# Substitutions in a Minibinder Against an Ester Cyclase

The target is an ester cyclase from Actinomycetes.

Target sequence: MQKHDVDAVPDLRWEVKELLFDRDRIAVRAINYGTPVKEWLGVPPSGASFEIVEYAIYKVSDGRFVQMTALHDSAEMLRQLTAAR

Starting binder sequence: MSMEEMIQVLKDILKKHDPELLELLKKNPPGAVGKFIENVNDRKVRRELLRKIPASQRHLPFLVIAGAVAEILHEGAEEAAAEAAN

In silico complex, binder last:
């Protein structure tokens, strides 16, 4: 479990933009939104919000996940959170 | 909470929110995935899911969403195979 408070982003939400599947693979593109109200990723809250795309690919076998890879741009998130400072 | 339990929670929420969604997705006609996406993006669905999963696992919603669609499509494929065999 992370050490910082899970209440740091009380308005956390997502929007799934694409959901693609082919045989045993599922691919997702989604956008994560949030406005931290406590320190998040080492950055104090400033009222700034993040809007960050996430891509993930899953492999499924017999209805269960057996592999997952995900990508999101942590540098862009930090840049968005520090832009109003 | 296990991943399987969180997936079932989401499926129950979706069934309550849109009673025909899961059966539609099992058949996967054009537009079914789009309707699933609309449902998982719904504010009421999101709030209910986040309320029911542990706070320490609130970063897992995409995995739960992908798992739900994987399970539903798998169930649909099994049902189609069983009908073809009969």
């Amino acid at each position: 479990m992370q050490k910082h408070d899970v209440d740091a982003v009380p308005d956390l939400r997502w929007e799934v933009k694409e959901l693609l599947f082919d045989r045993d693979r599922i691919a997702v593109r989604a956008i994560n939104y949030g406005t931290p109200v406590k320190e998040w990723l080492g950055v104090p809250p400033s009222g700034a919000s993040f809007e960050i795309v996430e891509y993930a690919i899953y492999k499924v076998s017999d209805g269960r996940f057996v592999q997952m890879t995900a990508l999101h741009d942590s540098a862009e998130m930090l840049r968005q959170l520090t832009a109003a400072r | 909470m296990s991943m399987e339990e969180m997936i079932q929670v989401l499926k129950d929420i979706l069934k309550k929110h849109d009673p025909e969604l899961l059966e539609l997705l099992k058949k996967n006609p054009p537009g079914a995935v789009g309707k699933f996406i609309e449902n998982v993006n719904d504010r009421k669905v999101r709030r209910e899911l986040l309320r029911k999963i542990p706070a320490s696992q609130r970063h897992l919603p995409f995995l739960v969403i992908a798992g739900a669609v994987a399970e539903i499509l798998h169930e649909g494929a099994e049902e189609a195979a069983a009908e073809a065999a009969n």

All structures and binding effects described here are computed predictions, and none has been measured.

## 1. V40T

The V40T variant underperforms the starting design, the initial baseline, in silico. In the baseline, V40 on binder helix 3 rests against target V16 and forms a backbone hydrogen bond to target W14. Threonine is similar in size to valine but replaces a methyl group with a hydroxyl, which may be poorly suited to this nonpolar contact. The variant cannot be placed reliably on the target, so its contacts are unknown. V40 stays.

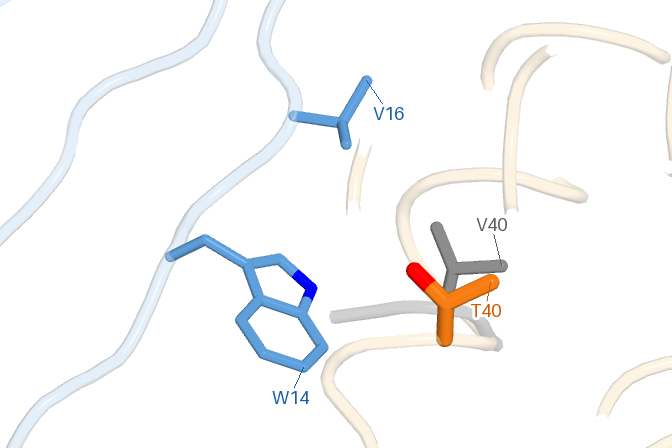
V40T is laid onto the baseline pose beside target W14 and V16, with the old side chain in gray, the new one in orange and target residues in blue. In every panel, a dashed line is a polar contact in that particular model; the text follows the consensus of the predictions, so the two can differ.

## 2. F62I and E71D

With F62I and E71D, both on helix 5, the binder outperforms the baseline in silico. F62 lies against target W14, A30, N32 and E54. The smaller, branched I62 keeps W14, A30 and E54 but exchanges polar N32 for nonpolar V28. Binder position 71 remains peripheral, grazing target G63 as glutamate and target F65 as aspartate.

Elsewhere, binder R46 gains a hydrogen bond to the backbone of target W14, and binder I65 reaches target V16. Isoleucine may let the helix settle better against the target's strands, although the effects of the two substitutions cannot be separated. Both enter the baseline.

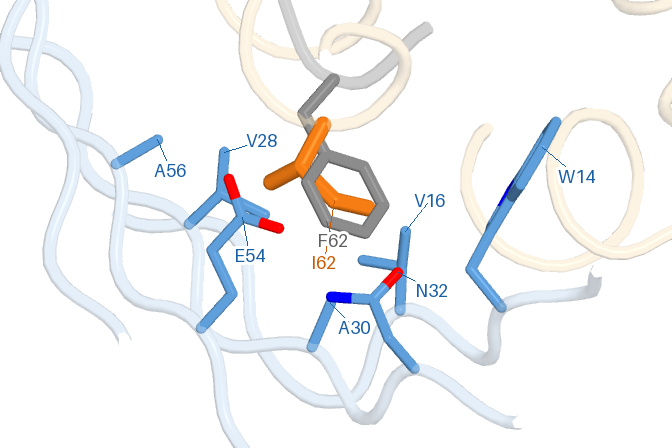
F62I is shown among target W14, V16, V28, A30, N32, E54 and A56.

## 3. V40Y and A66M

Combining V40Y with A66M gives a variant that underperforms the baseline by a wide margin in silico. Both original side chains are small and face the target: V40 meets target V16, and A66, on helix 5, meets target Y58. Tyrosine and methionine need considerably more room, so crowding at either site is a plausible cause. No dependable model of the complex emerges to confirm this, and neither substitution is kept.

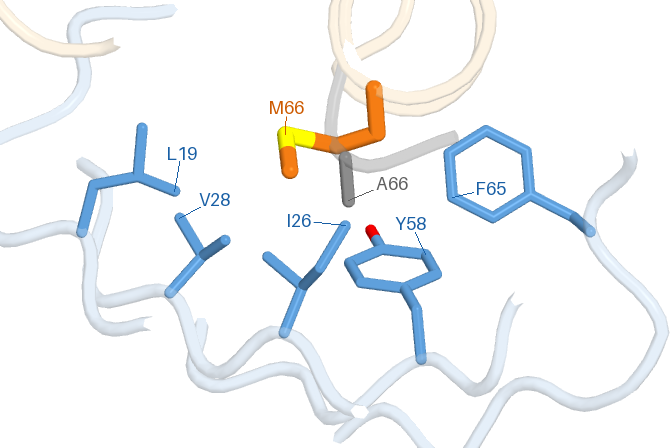
A66M is shown with target L19, I26, V28, Y58 and F65.

## 4. R46P

R46P greatly underperforms the baseline in silico. On binder helix 4, R46 lies along target R13 and W14 and donates a hydrogen bond to the W14 backbone, while sitting near the like charge of R13. Proline cannot donate that bond, and its ring tends to disrupt helices. Either property could explain why the variant has no well-defined binding mode. The baseline is unchanged.

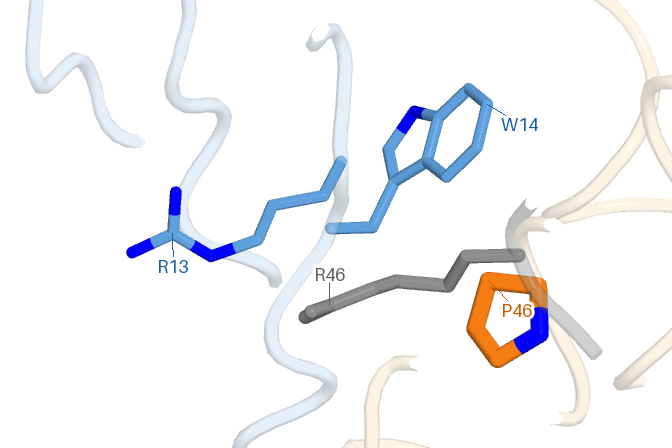
R46P appears next to target R13 and W14.

## 5. G67P and V69A

The variant carrying G67P and V69A on helix 5 underperforms in silico against the baseline. Binder G67 only skims target Y58 and F65, whereas P67 makes fuller contact with both. Binder V69 fits against the hydrophobic target residues L19, F21 and I26, of which the shorter A69 retains only F21.

The hydrogen bond from binder R46 to target W14 also disappears, as does the contact of binder I62 with target E54. Lost hydrophobic packing, a helix distorted by proline, or both may outweigh what P67 adds. The pair is discarded.

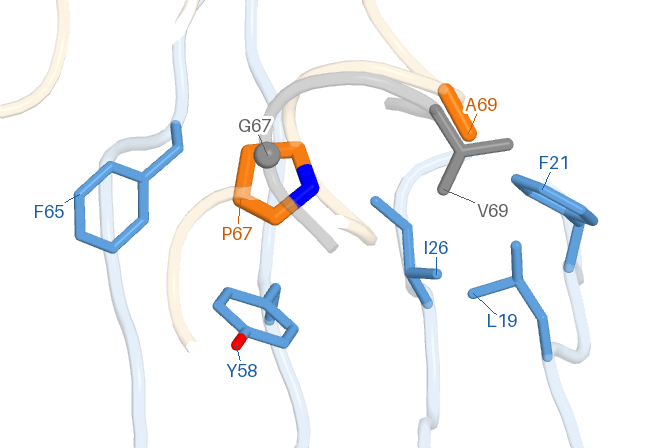
V69A and G67P are shown with target L19, F21, I26, Y58 and F65.

## 6. V40M and L50K

Together, V40M and L50K underperform the baseline severely in silico. V40 sits against target V16 with its backbone bonded to target W14, and L50, on helix 4, also contacts that tryptophan. Methionine may be too long for the valine site, while lysine brings a charge into a hydrophobic contact. The variant's position on the target is uncertain, and neither substitution can be blamed alone. V40 and L50 are retained.

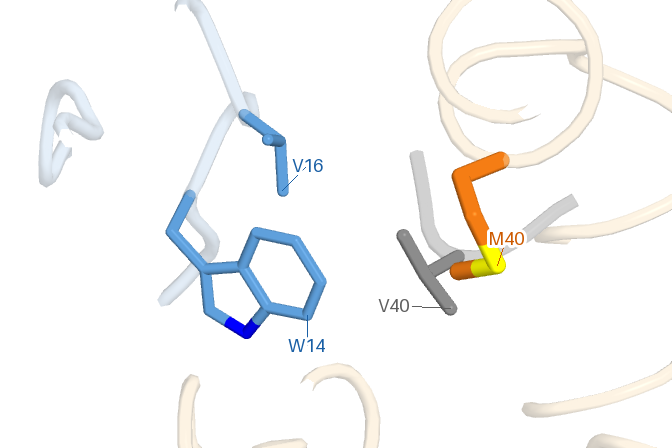
V40M is drawn beside target W14 and V16.

## 7. N41I

With N41I, the binder underperforms the baseline by a large amount in silico. N41, on helix 3, contacts target E15 and V16 and hydrogen-bonds to the V16 backbone. An asparagine amide is a natural partner for the exposed backbone of a strand, and the isoleucine side chain has no equivalent polar group. Losing this bond is a likely cause, though the prediction gives no trustworthy arrangement to inspect. N41 stays.

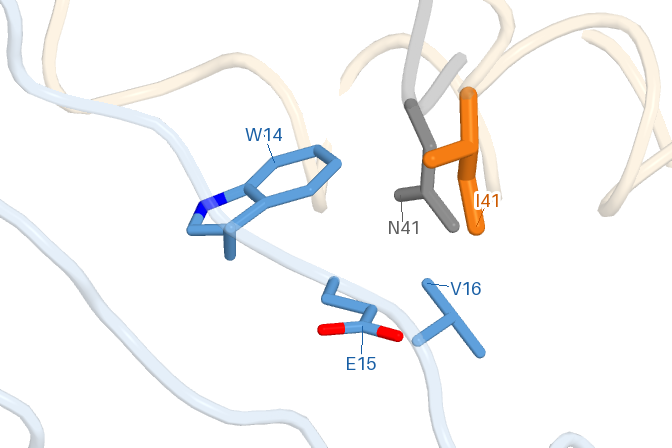
N41I is shown near target W14, E15 and V16.

## 8. R46Q

R46Q greatly outperforms the baseline in silico. Like arginine, Q46 lies against target R13 and W14 and hydrogen-bonds to the W14 backbone, but it places no positive charge beside R13. Nearby, binder R43 gains contact with target R13 and a hydrogen bond to the backbone of target L12. The improvement comes despite binder A66 and V69 losing contact with target Y58 and F21, respectively.

The comparison with R46P is instructive. Both substitutions remove the charge, but only glutamine suits a helix and can preserve the hydrogen bond. The benefit therefore probably comes from relieving repulsion while keeping the useful interactions. R46Q joins the baseline.

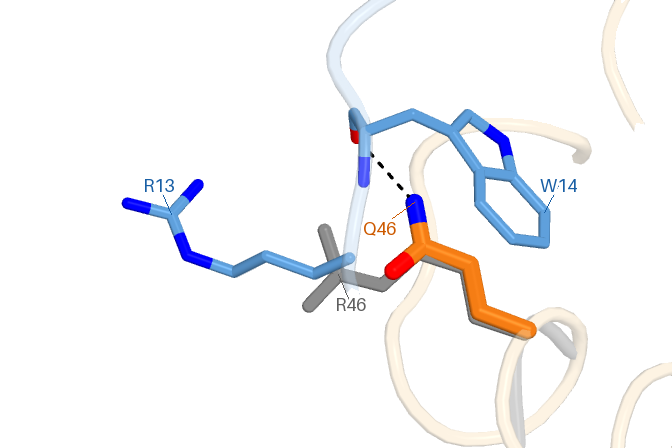
R46Q appears alongside target R13 and W14.

## 9. L63G and H74R

The L63G and H74R variant roughly matches the baseline in silico. On helix 5, binder L63 contacts target A56, M68 and A70. Glycine gives these up and forms a backbone hydrogen bond to target Y58. Binder H74 rests on target G63, whereas R74 only brushes target D62 and G63.

Other contacts shift too. Binder M3 moves from target M68 to F65, binder P29 and A66 gain target F21 and Y58, and binder A70 and D71 lose target I26 and F65. Gains and losses may cancel, and the leucine appears dispensable in this setting. Neither substitution is carried forward.

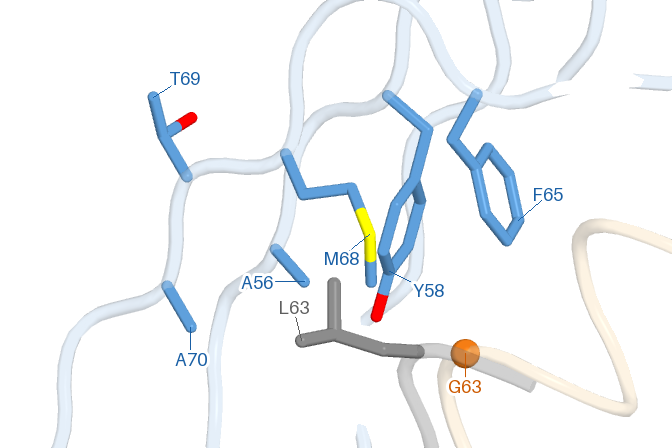
L63G is shown among target A56, Y58, F65, M68, T69 and A70.

## 10. H59N

In silico, H59N performs about as well as the baseline. H59, on binder helix 5, leans against target W40 and L41, while the smaller asparagine keeps only a marginal contact with L41. Binder A66 gains target Y58, and binder L63 and D71 lose target M68 and F65. The histidine's contacts seem to contribute little on balance, but the substitution offers no advantage and H59 remains.

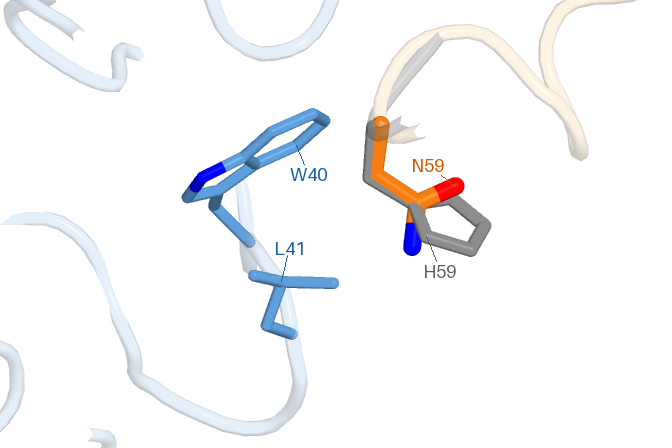
H59N is drawn with target W40 and L41.

## 11. N41M

The N41M variant underperforms the baseline heavily in silico. M41 still contacts target E15 and V16, but the hydrogen bond to the V16 backbone is gone. Binder V40 also loses target V16 and binder D71 loses target F65, although binder A66 gains target Y58.

A branched and a flexible hydrophobic residue have now both fared badly at position 41. This suggests that filling the space is insufficient and that the site depends on the amide's hydrogen bond. The baseline keeps N41.

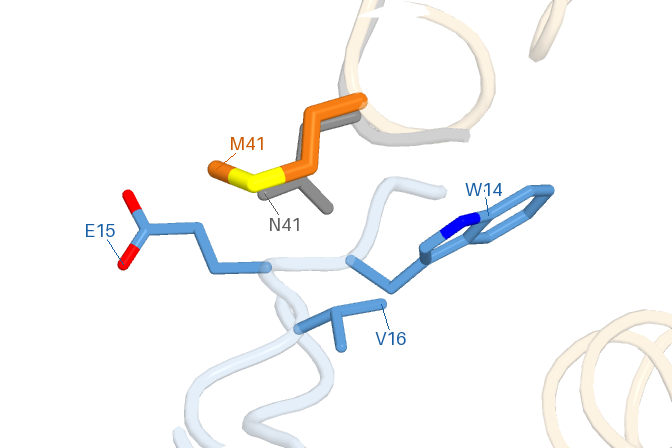
N41M appears beside target W14, E15 and V16.

## 12. L63H

With L63H, the binder outperforms the baseline by a wide margin in silico. Leucine contacts target A56, M68 and A70. Histidine keeps M68, leaves the alanines, and both lies against and hydrogen-bonds to target Y58. Its polar ring suits a tyrosine, which offers an aromatic surface as well as a hydroxyl.

Binder E4 also forms a salt bridge with target R64, and binder P29 and A66 gain target F21 and Y58. Binder M3, A70 and D71 lose target M68, I26 and F65, respectively. Many of these shifts also occur in the neutral variant containing L63G, so the ring's interaction with Y58 and the salt bridge are the likelier sources of the gain. L63H enters the baseline.

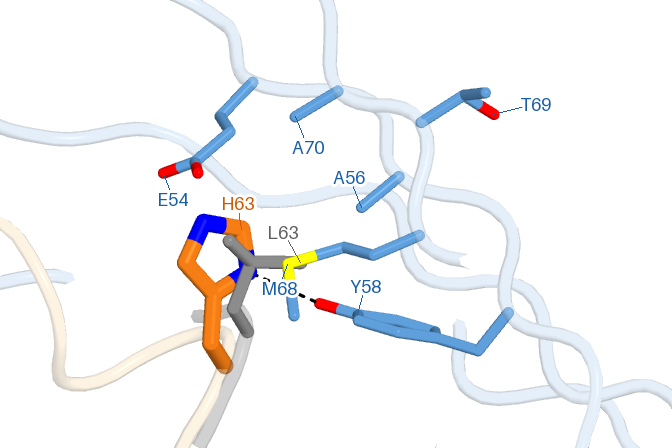
L63H is shown among target E54, A56, Y58, M68, T69 and A70.

## 13. H74R

On its own, H74R is level with the baseline in silico. Histidine and arginine at this helix 5 position both rest against target D62 and G63, which lie in a loop. Arginine could in principle pair with the aspartate, but no salt bridge appears in the model. A nearby opposite charge thus does not guarantee stronger predicted binding. H74 is retained.

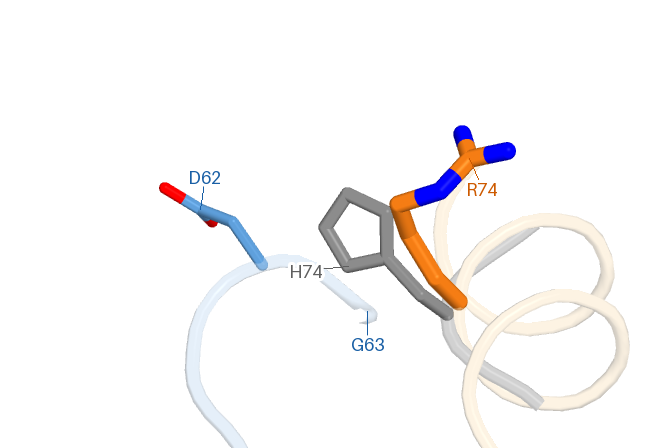
H74R is drawn next to target D62 and G63.

## 14. A55K and H74R

Pairing A55K with H74R leaves performance in silico essentially unchanged from the baseline. A55, in a binder loop, is at the edge of contact with target D5, and K55 is similarly marginal to target V6 and D7. R74 again keeps the histidine's contacts with target D62 and G63. Neither new charge forms a salt bridge, perhaps because these flexible side chains stay largely in solvent. Neither is adopted.

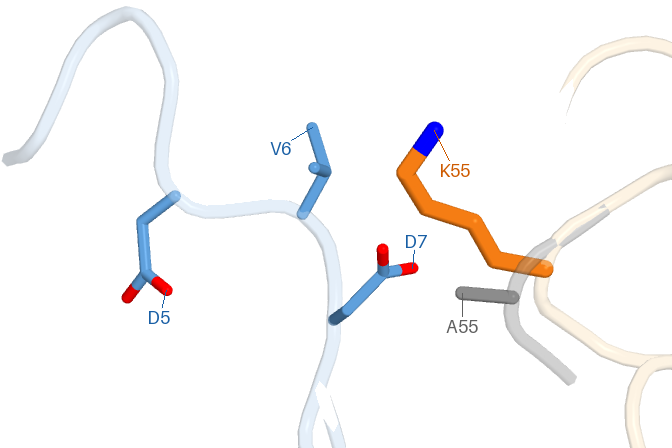
A55K appears near target D5, V6 and D7.

## 15. I37E

I37E performs on a par with the baseline in silico. I37, on binder helix 3, contacts target V16 and L19. Glutamate loses V16 but stays against L19 and hydrogen-bonds to its backbone. Target F21 meanwhile exchanges binder P29 for binder N28 and V69. The new bond may offset the lost hydrophobic contact, which would explain why a charge is tolerated here. I37 stays.

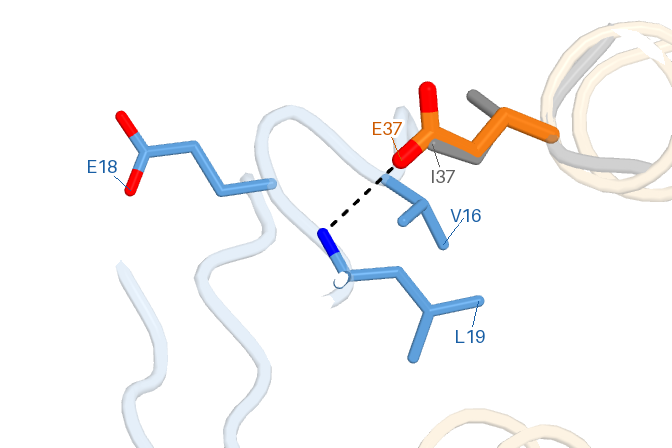
I37E is shown with target V16, E18 and L19.

## 16. I37L

The I37L variant also comes out about even with the baseline in silico. Leucine, an isomer of isoleucine, preserves the contacts with target V16 and L19. Target F21 again trades binder P29 for N28 and V69, and binder V40 loses target V16. Taken with I37E, this suggests that position 37 accepts changes in both shape and polarity. The baseline stands.

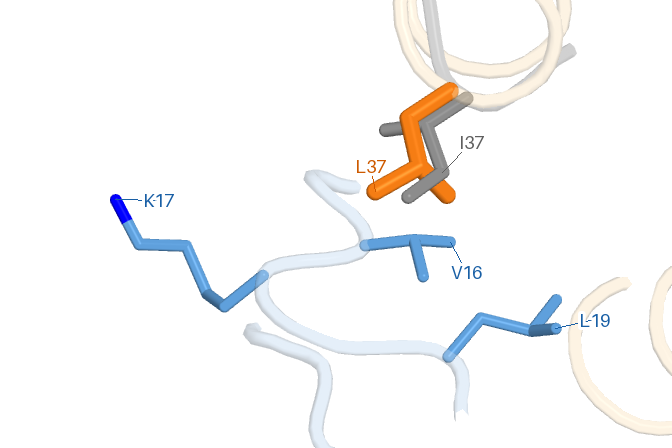
I37L is shown with target V16, K17 and L19.

## The final design and the target's preferences

The best design overall is variant 12, which carries F62I, E71D, R46Q and L63H. It greatly outperforms the starting design in silico, and its interface is predicted with confidence.

Final binder sequence: MSMEEMIQVLKDILKKHDPELLELLKKNPPGAVGKFIENVNDRKVQRELLRKIPASQRHLPIHVIAGAVADILHEGAEEAAAEAAN

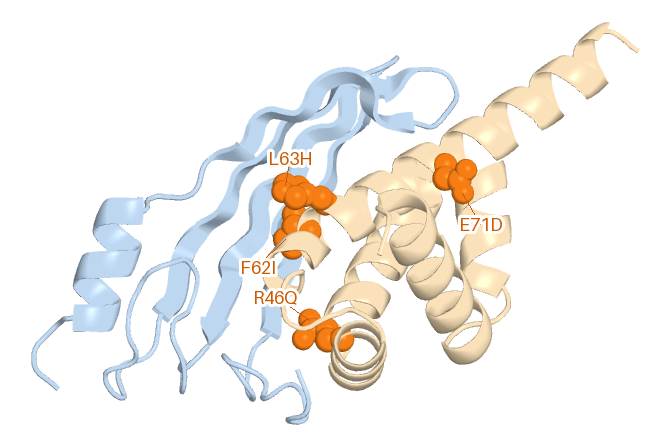
The whole final complex shows the target in pale blue and the binder in pale orange, with side chains that differ from the start as orange spheres.

The predictions favor a binder that covers the target's strands with well-fitted hydrophobic side chains. Binder L49, L50, P61, I62 and I65 gather around target W14, while binder V33, F36, V69 and L73 cover the patch formed by target L19, F21 and I26. Compact nonpolar residues appear to suit binder positions 40 and 66. The evidence at positions 50, 62, 66 and 69 comes only from paired substitutions.

The clearest predicted preferences concern polar side chains. They are asparagine at binder position 41 for the backbone of target V16, neutral glutamine at 46 for the backbone of target W14, and histidine at 63 for target Y58. Modelled salt bridges from binder E4 and R58 to target R64 and D7 supplement these bonds. Binder positions 37, 55, 59 and 74 tolerate the substitutions tried without benefiting from them.

The predictions disfavor hydrophobic replacements at binder position 41, threonine at 40, and either proline or a positive charge at 46, beside target R13. More tentatively, they argue against bulk at binder positions 40 and 66, lysine at 50, proline at 67 and a shortened side chain at 69.